We begin with a helical minibinder of 81 residues, which lays its first helix across a CheW-like domain-containing protein while its second and third helices touch at the edges. All the structures here are computed, and every change in binding is a prediction rather than a measurement.

The target: MDQQELQHLITVSTGFIDAYIIECHQQVPMLLPQNIVLSAMDVKNGIKHIEWHDVKLPVYSIHNEIDSRAVALVIESEDISQRFALMCKSMPVSVRLRISEVVDENEDIQESLKHPTVFKYVRMDNQRYHVPNLQYIQDSLHL

The starting design: MSRRRAIGLLALLTIAFSLRRAERLPLTPEQEEEVIDSFAEQLFESVAEDIDGEILDYFRRYKDELVRRLAERLEEYLRRR

Predicted complex (target, then binder):
């Protein structure tokens, strides 16, 4: 291992998270860290499983099923056997989140918009997003 | 006062998977400790007052050795508060 690679690893920029904004059907957009998205693939809409590096992964859809094509995002998990794919209508948008500027929505809104796929609703620049409950999604896929 | 639990979880996920990648590197024990110390400092600084049992529960699900060692640091931090 070279010293530059080690130093890059241990001097991670503070105060920022590189994330994706992912459009959702009838829900505010999802936020995920970029480093947990392992791959993005054009796939046929409606499939229940995808093959990624010779592993069959279950698919969870977060878009409507009108189009014939979709984008599958392979999502890292705490256990490699629990990896799955998110079916999205389009490629995610890259953003750099300033940690100090991303705040949870107030508790009244959290309760009124409560949904099992949502860990928390958040605000950034007067826009609302959600951070998903990945464990709920994994449970729904029987992982 | 704003709550930052969601951005804390996003930071946790980012750091946990960075640590998973670090486990593939041929690190000495000293380098491993340095990496864990660096990420612990970043996590404490970013979510210091919002670290709680829920954040620890997410960390506890990981089987990665370096992530477990970071989770132990967070658990000790919360115990001393």

Target residues are labelled as such, and all others belong to the binder. The backbone of R3, R5 and A6 hydrogen-bonds to target D104. I7 and L10 rest on a hydrophobic surface that includes target I17, P33, I99, V102 and V131. Farther along, R20 and R61 form salt bridges with target E76 and E78, respectively. This design is the current lead.

Our first step, L25R with E54L, is worth a look, because it is predicted to impair binding severely. The new loop arginine still lies against target M1, and position 54 gives up a marginal touch on target F119. Elsewhere, R20 loses its salt bridge to target E76, which may matter more than either local change.

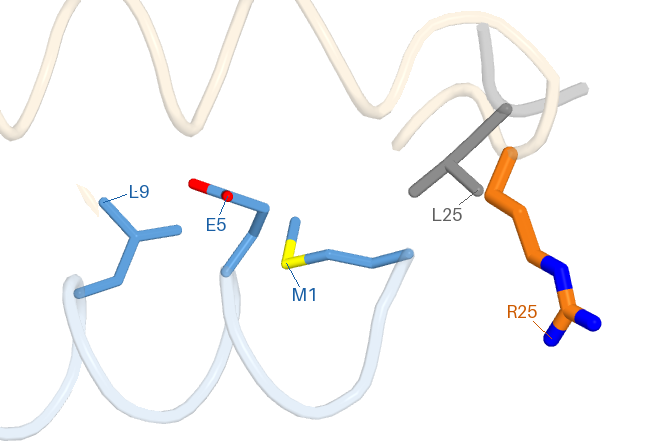
L25R near target M1, E5 and L9, with the old side chain gray, the new one orange and target residues blue. In every panel, a dashed line is a polar contact in that particular model; the text goes by what most predictions agree on, which may be fewer bonds.

It would seem that R20Y with D64E leaves predicted affinity far lower. The complex can no longer be modelled with confidence. D64 hardly reached the target, whereas R20 bonded to target E76 and the backbone of target S77 and E78, so losing its positive charge is the likelier cause.

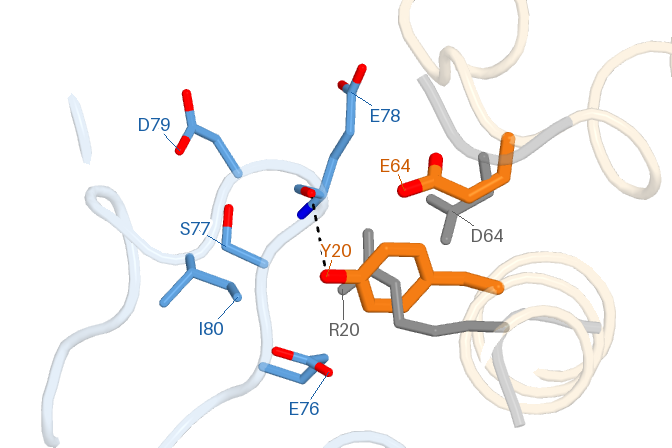
R20Y and D64E, with the target loop from E76 to I80.

In the event of S18E with F39Y, computed affinity will probably decrease. Both positions had only grazed the target. Now E18 hydrogen-bonds to target N35, and Y39 to the backbone of target L9, but R20 stops packing against target E76. New hydrogen bonds do not guarantee a better design.

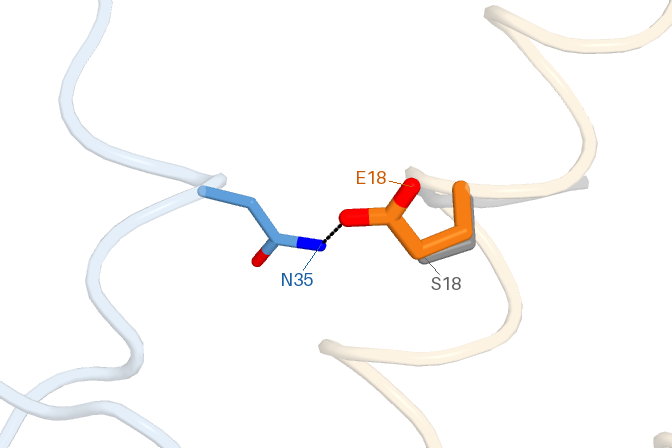
S18E beside target N35.

R3E with R61Q deserves a look, because it sharply weakens predicted binding. No reliable pose emerges. R3 held target D104 through its backbone, and a glutamate there may repel that aspartate. Glutamine at 61, meanwhile, cannot keep the salt bridge to target E78.

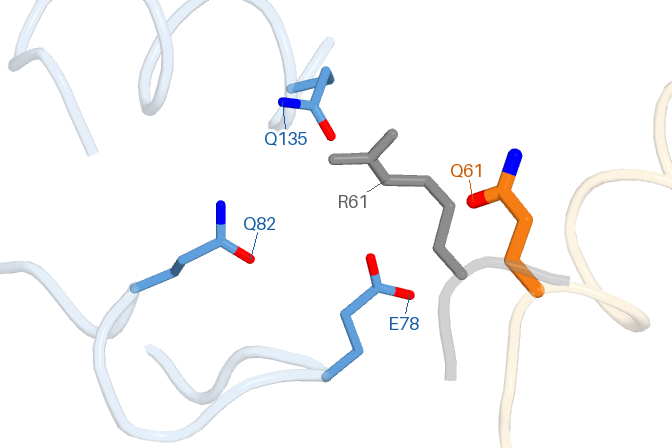
R61Q with target E78, Q82 and Q135.

It appears that L10N with Y58H leaves modelled affinity lower. N10 stays against target P33 and V131 and adds a bond to the backbone of target L31, but burying an amide on this greasy surface is plausibly costly. In the third helix, H58 loses the tyrosine's contact with target F119.

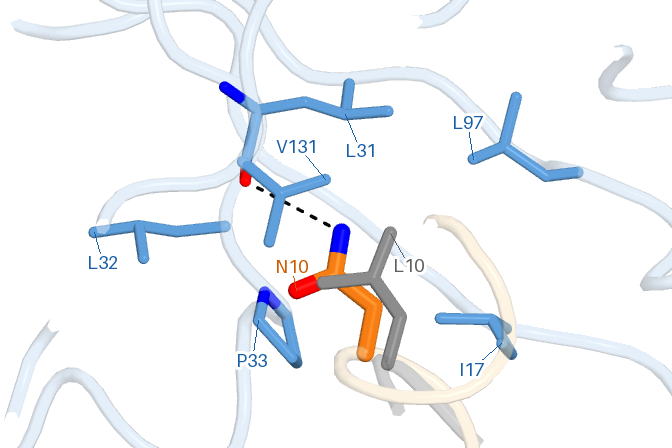
L10N among target L31, P33, V131 and their neighbours.

With L13Q and F17T, predicted affinity will probably increase. Position 13 eases off target P33, and position 17 trades target I36, E76 and S77 for target N35. R21 also picks up a bond to the backbone of target N35. Perhaps this polar edge prefers less hydrophobic bulk, though we cannot divide the credit. Both mutations go into the current lead.

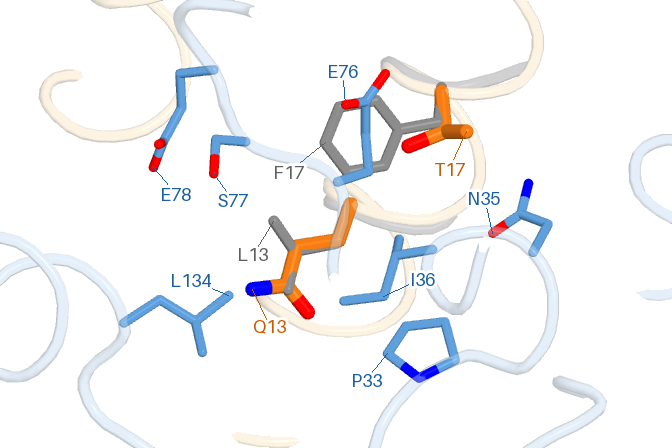
F17T and L13Q, with target P33, N35, I36 and E76.

R21I with R61Q merits attention, because it greatly impairs predicted binding. Isoleucine leaves target N35 for target E5, and Q61 loses hold of target E78. The binder shifts, breaking the backbone bonds from R3 and R5 to target D104.

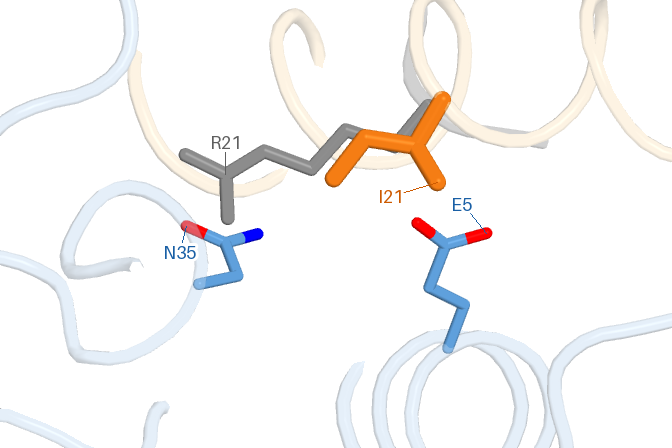
R21I with target E5 and N35, the old binder laid onto the new pose.

It would seem that I15N with F39R leaves computed affinity much lower. There is no trustworthy pose to inspect. I15 only brushed target V12, while F39 lay against target L9. Making both polar may spoil that hydrophobic contact, or the packing of the binder itself.

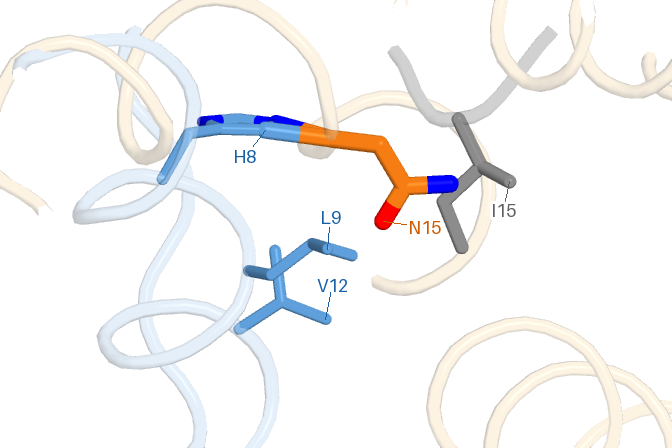
I15N near target H8, L9 and V12.

Given I15M with R21N, affinity is expected to decrease. M15 does reach target V12, but N21 bonds to target E5 in place of target N35. Again the pose shifts, and R3 and R5 let go of target D104. Both replacements of R21 accompany such a shift, suggesting that it helps position the helix.

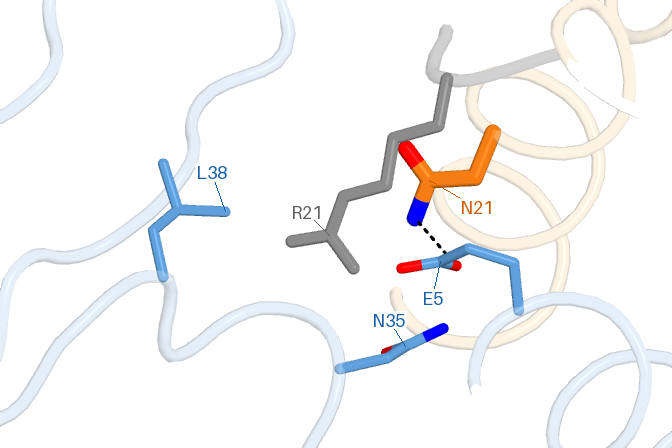
R21N with target E5, N35 and L38.

R5T with A6R is worth examining, because it badly impairs modelled binding. The backbone at both positions had bonded to target D104, and A6 nestled against target K120 and V131. Now T5 lies on target V103, and R6 finds no lasting partner. Arginine is probably too long for the alanine's place.

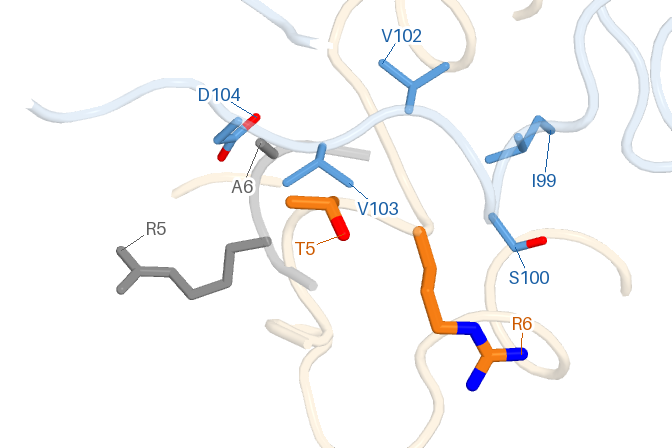
A6R and R5T with target I99 through D104, the old binder laid onto the new pose.

It seems that A6W with R24N leaves predicted affinity far lower. N24 drops an approach to the like-charged target R83, and W6 spreads over target V102, K120, V122 and V131. Yet R3, R5 and position 6 all lose their backbone bonds to target D104, as though the ring props the helix away.

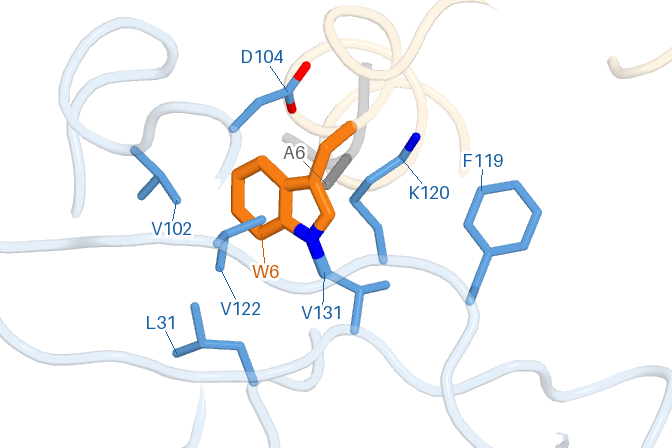
A6W among target V102, D104, K120, V122 and V131.

In the event of L25Q with Y62F, computed affinity will probably fall steeply. Q25 gains a contact with target M1, and F62 stays on target E78, as the tyrosine did. However, R20, Y58 and R61 each lose an interaction with target E78. The local contacts do not explain why.

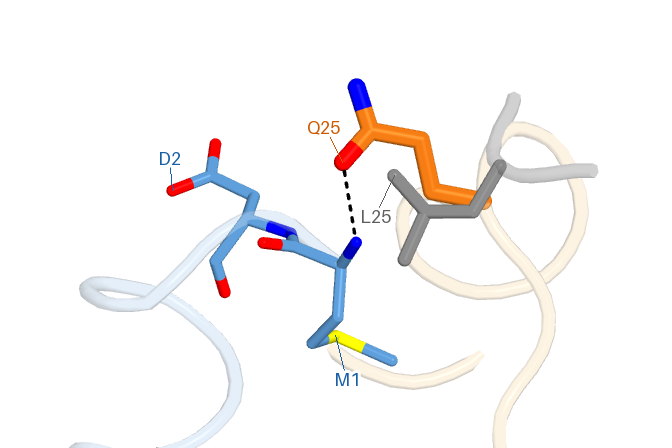
L25Q beside target M1 and D2.

T14R with R24H is worth a look, because it improves predicted binding. R14 keeps the backbone bond to target N35 and now also packs against that residue. H24 makes no persistent contact, but it removes a positive charge near target R83. Either could help, and both join the current lead.

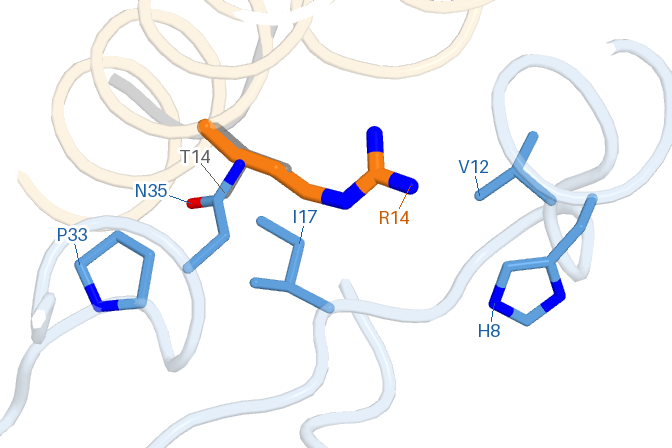
T14R with target V12, I17, P33 and N35.

It would seem that I7L with R20I leaves modelled affinity far lower. The binder has no dependable placement. I7 had fitted against target I17, I99 and V102, and leucine branches differently. Isoleucine at 20, like tyrosine earlier, cannot form the salt bridge to target E76.

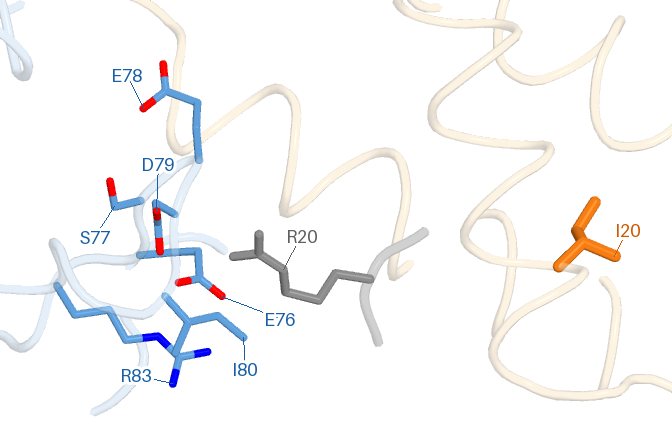
R20I with target E76 to I80 and R83, the variant laid onto the earlier design's pose.

With R5K and I15F, predicted affinity will probably drop sharply. The pose is uncertain here too. R5 had bonded to target D104 through its backbone and leaned on target F119. I15 had no stable target contact, so any harm from the phenylalanine could come from crowding.

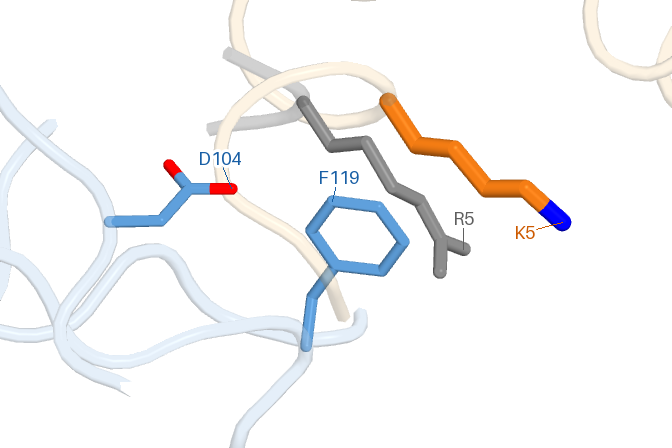
R5K with target D104 and F119, the variant laid onto the earlier design's pose.

I7L with S18R bears examining, because it severely weakens computed binding. No convincing pose is found. S18 had been hydrogen-bonding to target N35, where arginine may be too large. Still, I7L has now lost the pose with two different partners, hinting that its hydrophobic site is particular about shape.

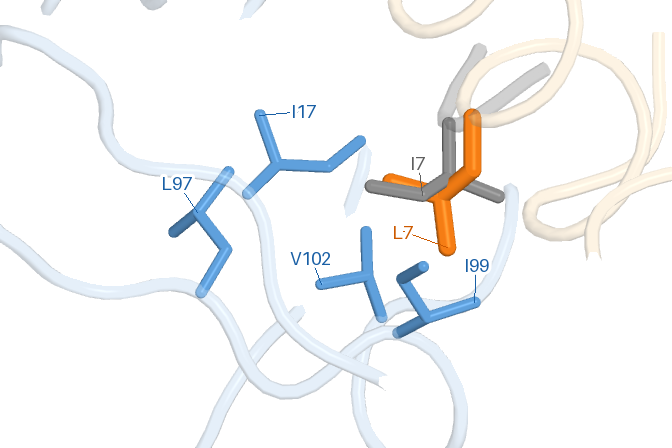
I7L with target I17, L97, I99 and V102, the variant laid onto the earlier design's pose.

It appears that R4K with R5K leaves predicted affinity about where it was. K4 keeps the arginine's bonds to the backbone of target I99 and V102, and adds target S100. K5 retains target D104 and F119. This points to I15F as the likelier problem in the earlier R5K pair. The current lead keeps its arginines.

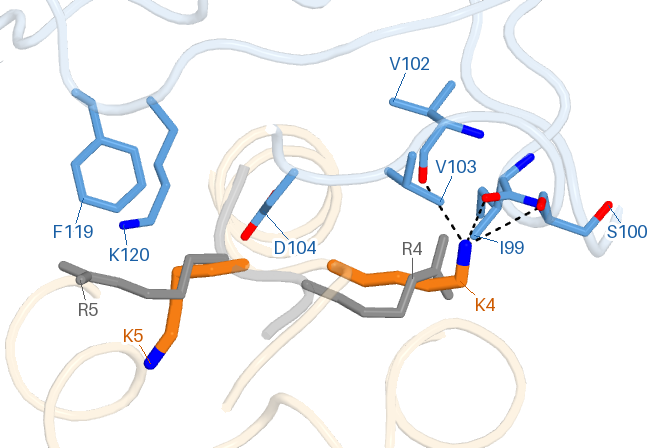
R4K and R5K with target I99, S100, V102, D104 and F119.

In the event of R3A with F39W, affinity is expected to decrease greatly. R3 had become marginal, and A3 now sits against target V102, V103 and D104. But R5 and A6 lose their bonds to target D104, so the helix may be reseated less favorably. W39 also largely gives up the phenylalanine's contact with target I10.

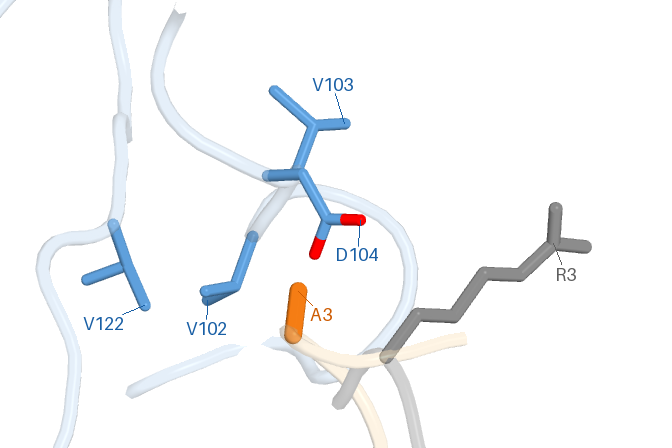
R3A with target V102, V103 and D104, the old binder laid onto the new pose.

A6F with L25V is worth a look, because it strongly impairs predicted binding. The pose cannot be assigned reliably. L25 had rested on target M1, and A6 sat close against target K120 and V131. As with arginine and tryptophan, bulk at position 6 is the natural suspect, although each came with a second mutation.

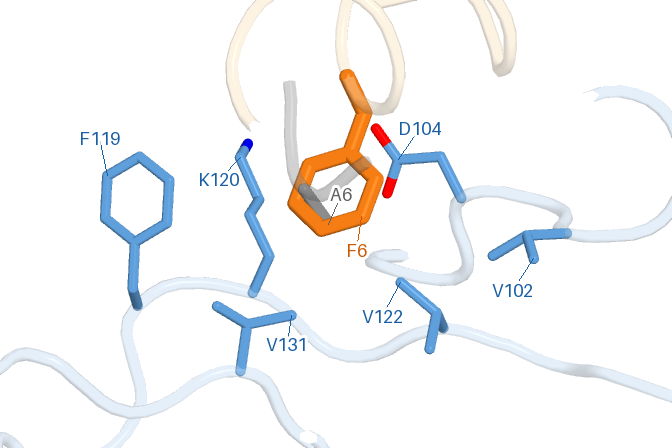
A6F among target D104, F119, K120 and V131.

The best design overall therefore carries L13Q, T14R, F17T and R24H. It is predicted to bind far better than the start, with a confidently modelled interface.

Its sequence: MSRRRAIGLLALQRIATSLRRAEHLPLTPEQEEEVIDSFAEQLFESVAEDIDGEILDYFRRYKDELVRRLAERLEEYLRRR

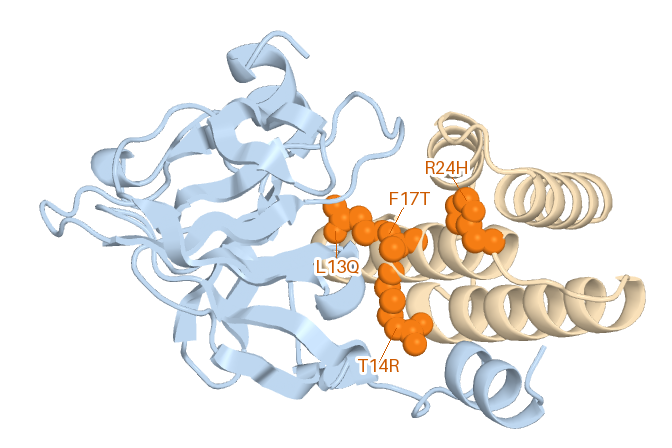
The final complex, with the target pale blue, the binder pale orange and side chains that differ from the start as orange spheres.

So what does this target want? Remembering that mutations came in pairs, the predictions favor a first helix whose backbone at positions 5 and 6 reaches target D104, with a small alanine at 6 and either arginine or lysine at 4 and 5. They favor isoleucine at 7 and leucine at 10 on the hydrophobic surface. Around target N35, they favor polar side chains: Q13, R14, T17, S18 and R21. Arginines at 20 and 61 suit target E76 and E78, and phenylalanine at 39 suits target I10.

They argue against bulk at 6, leucine at 7, replacing I15, L25 or F39, and removing the arginines at 20, 21 or 61. Above all, they disfavor new contacts that come at the expense of the hold on target D104 or on the acidic loop.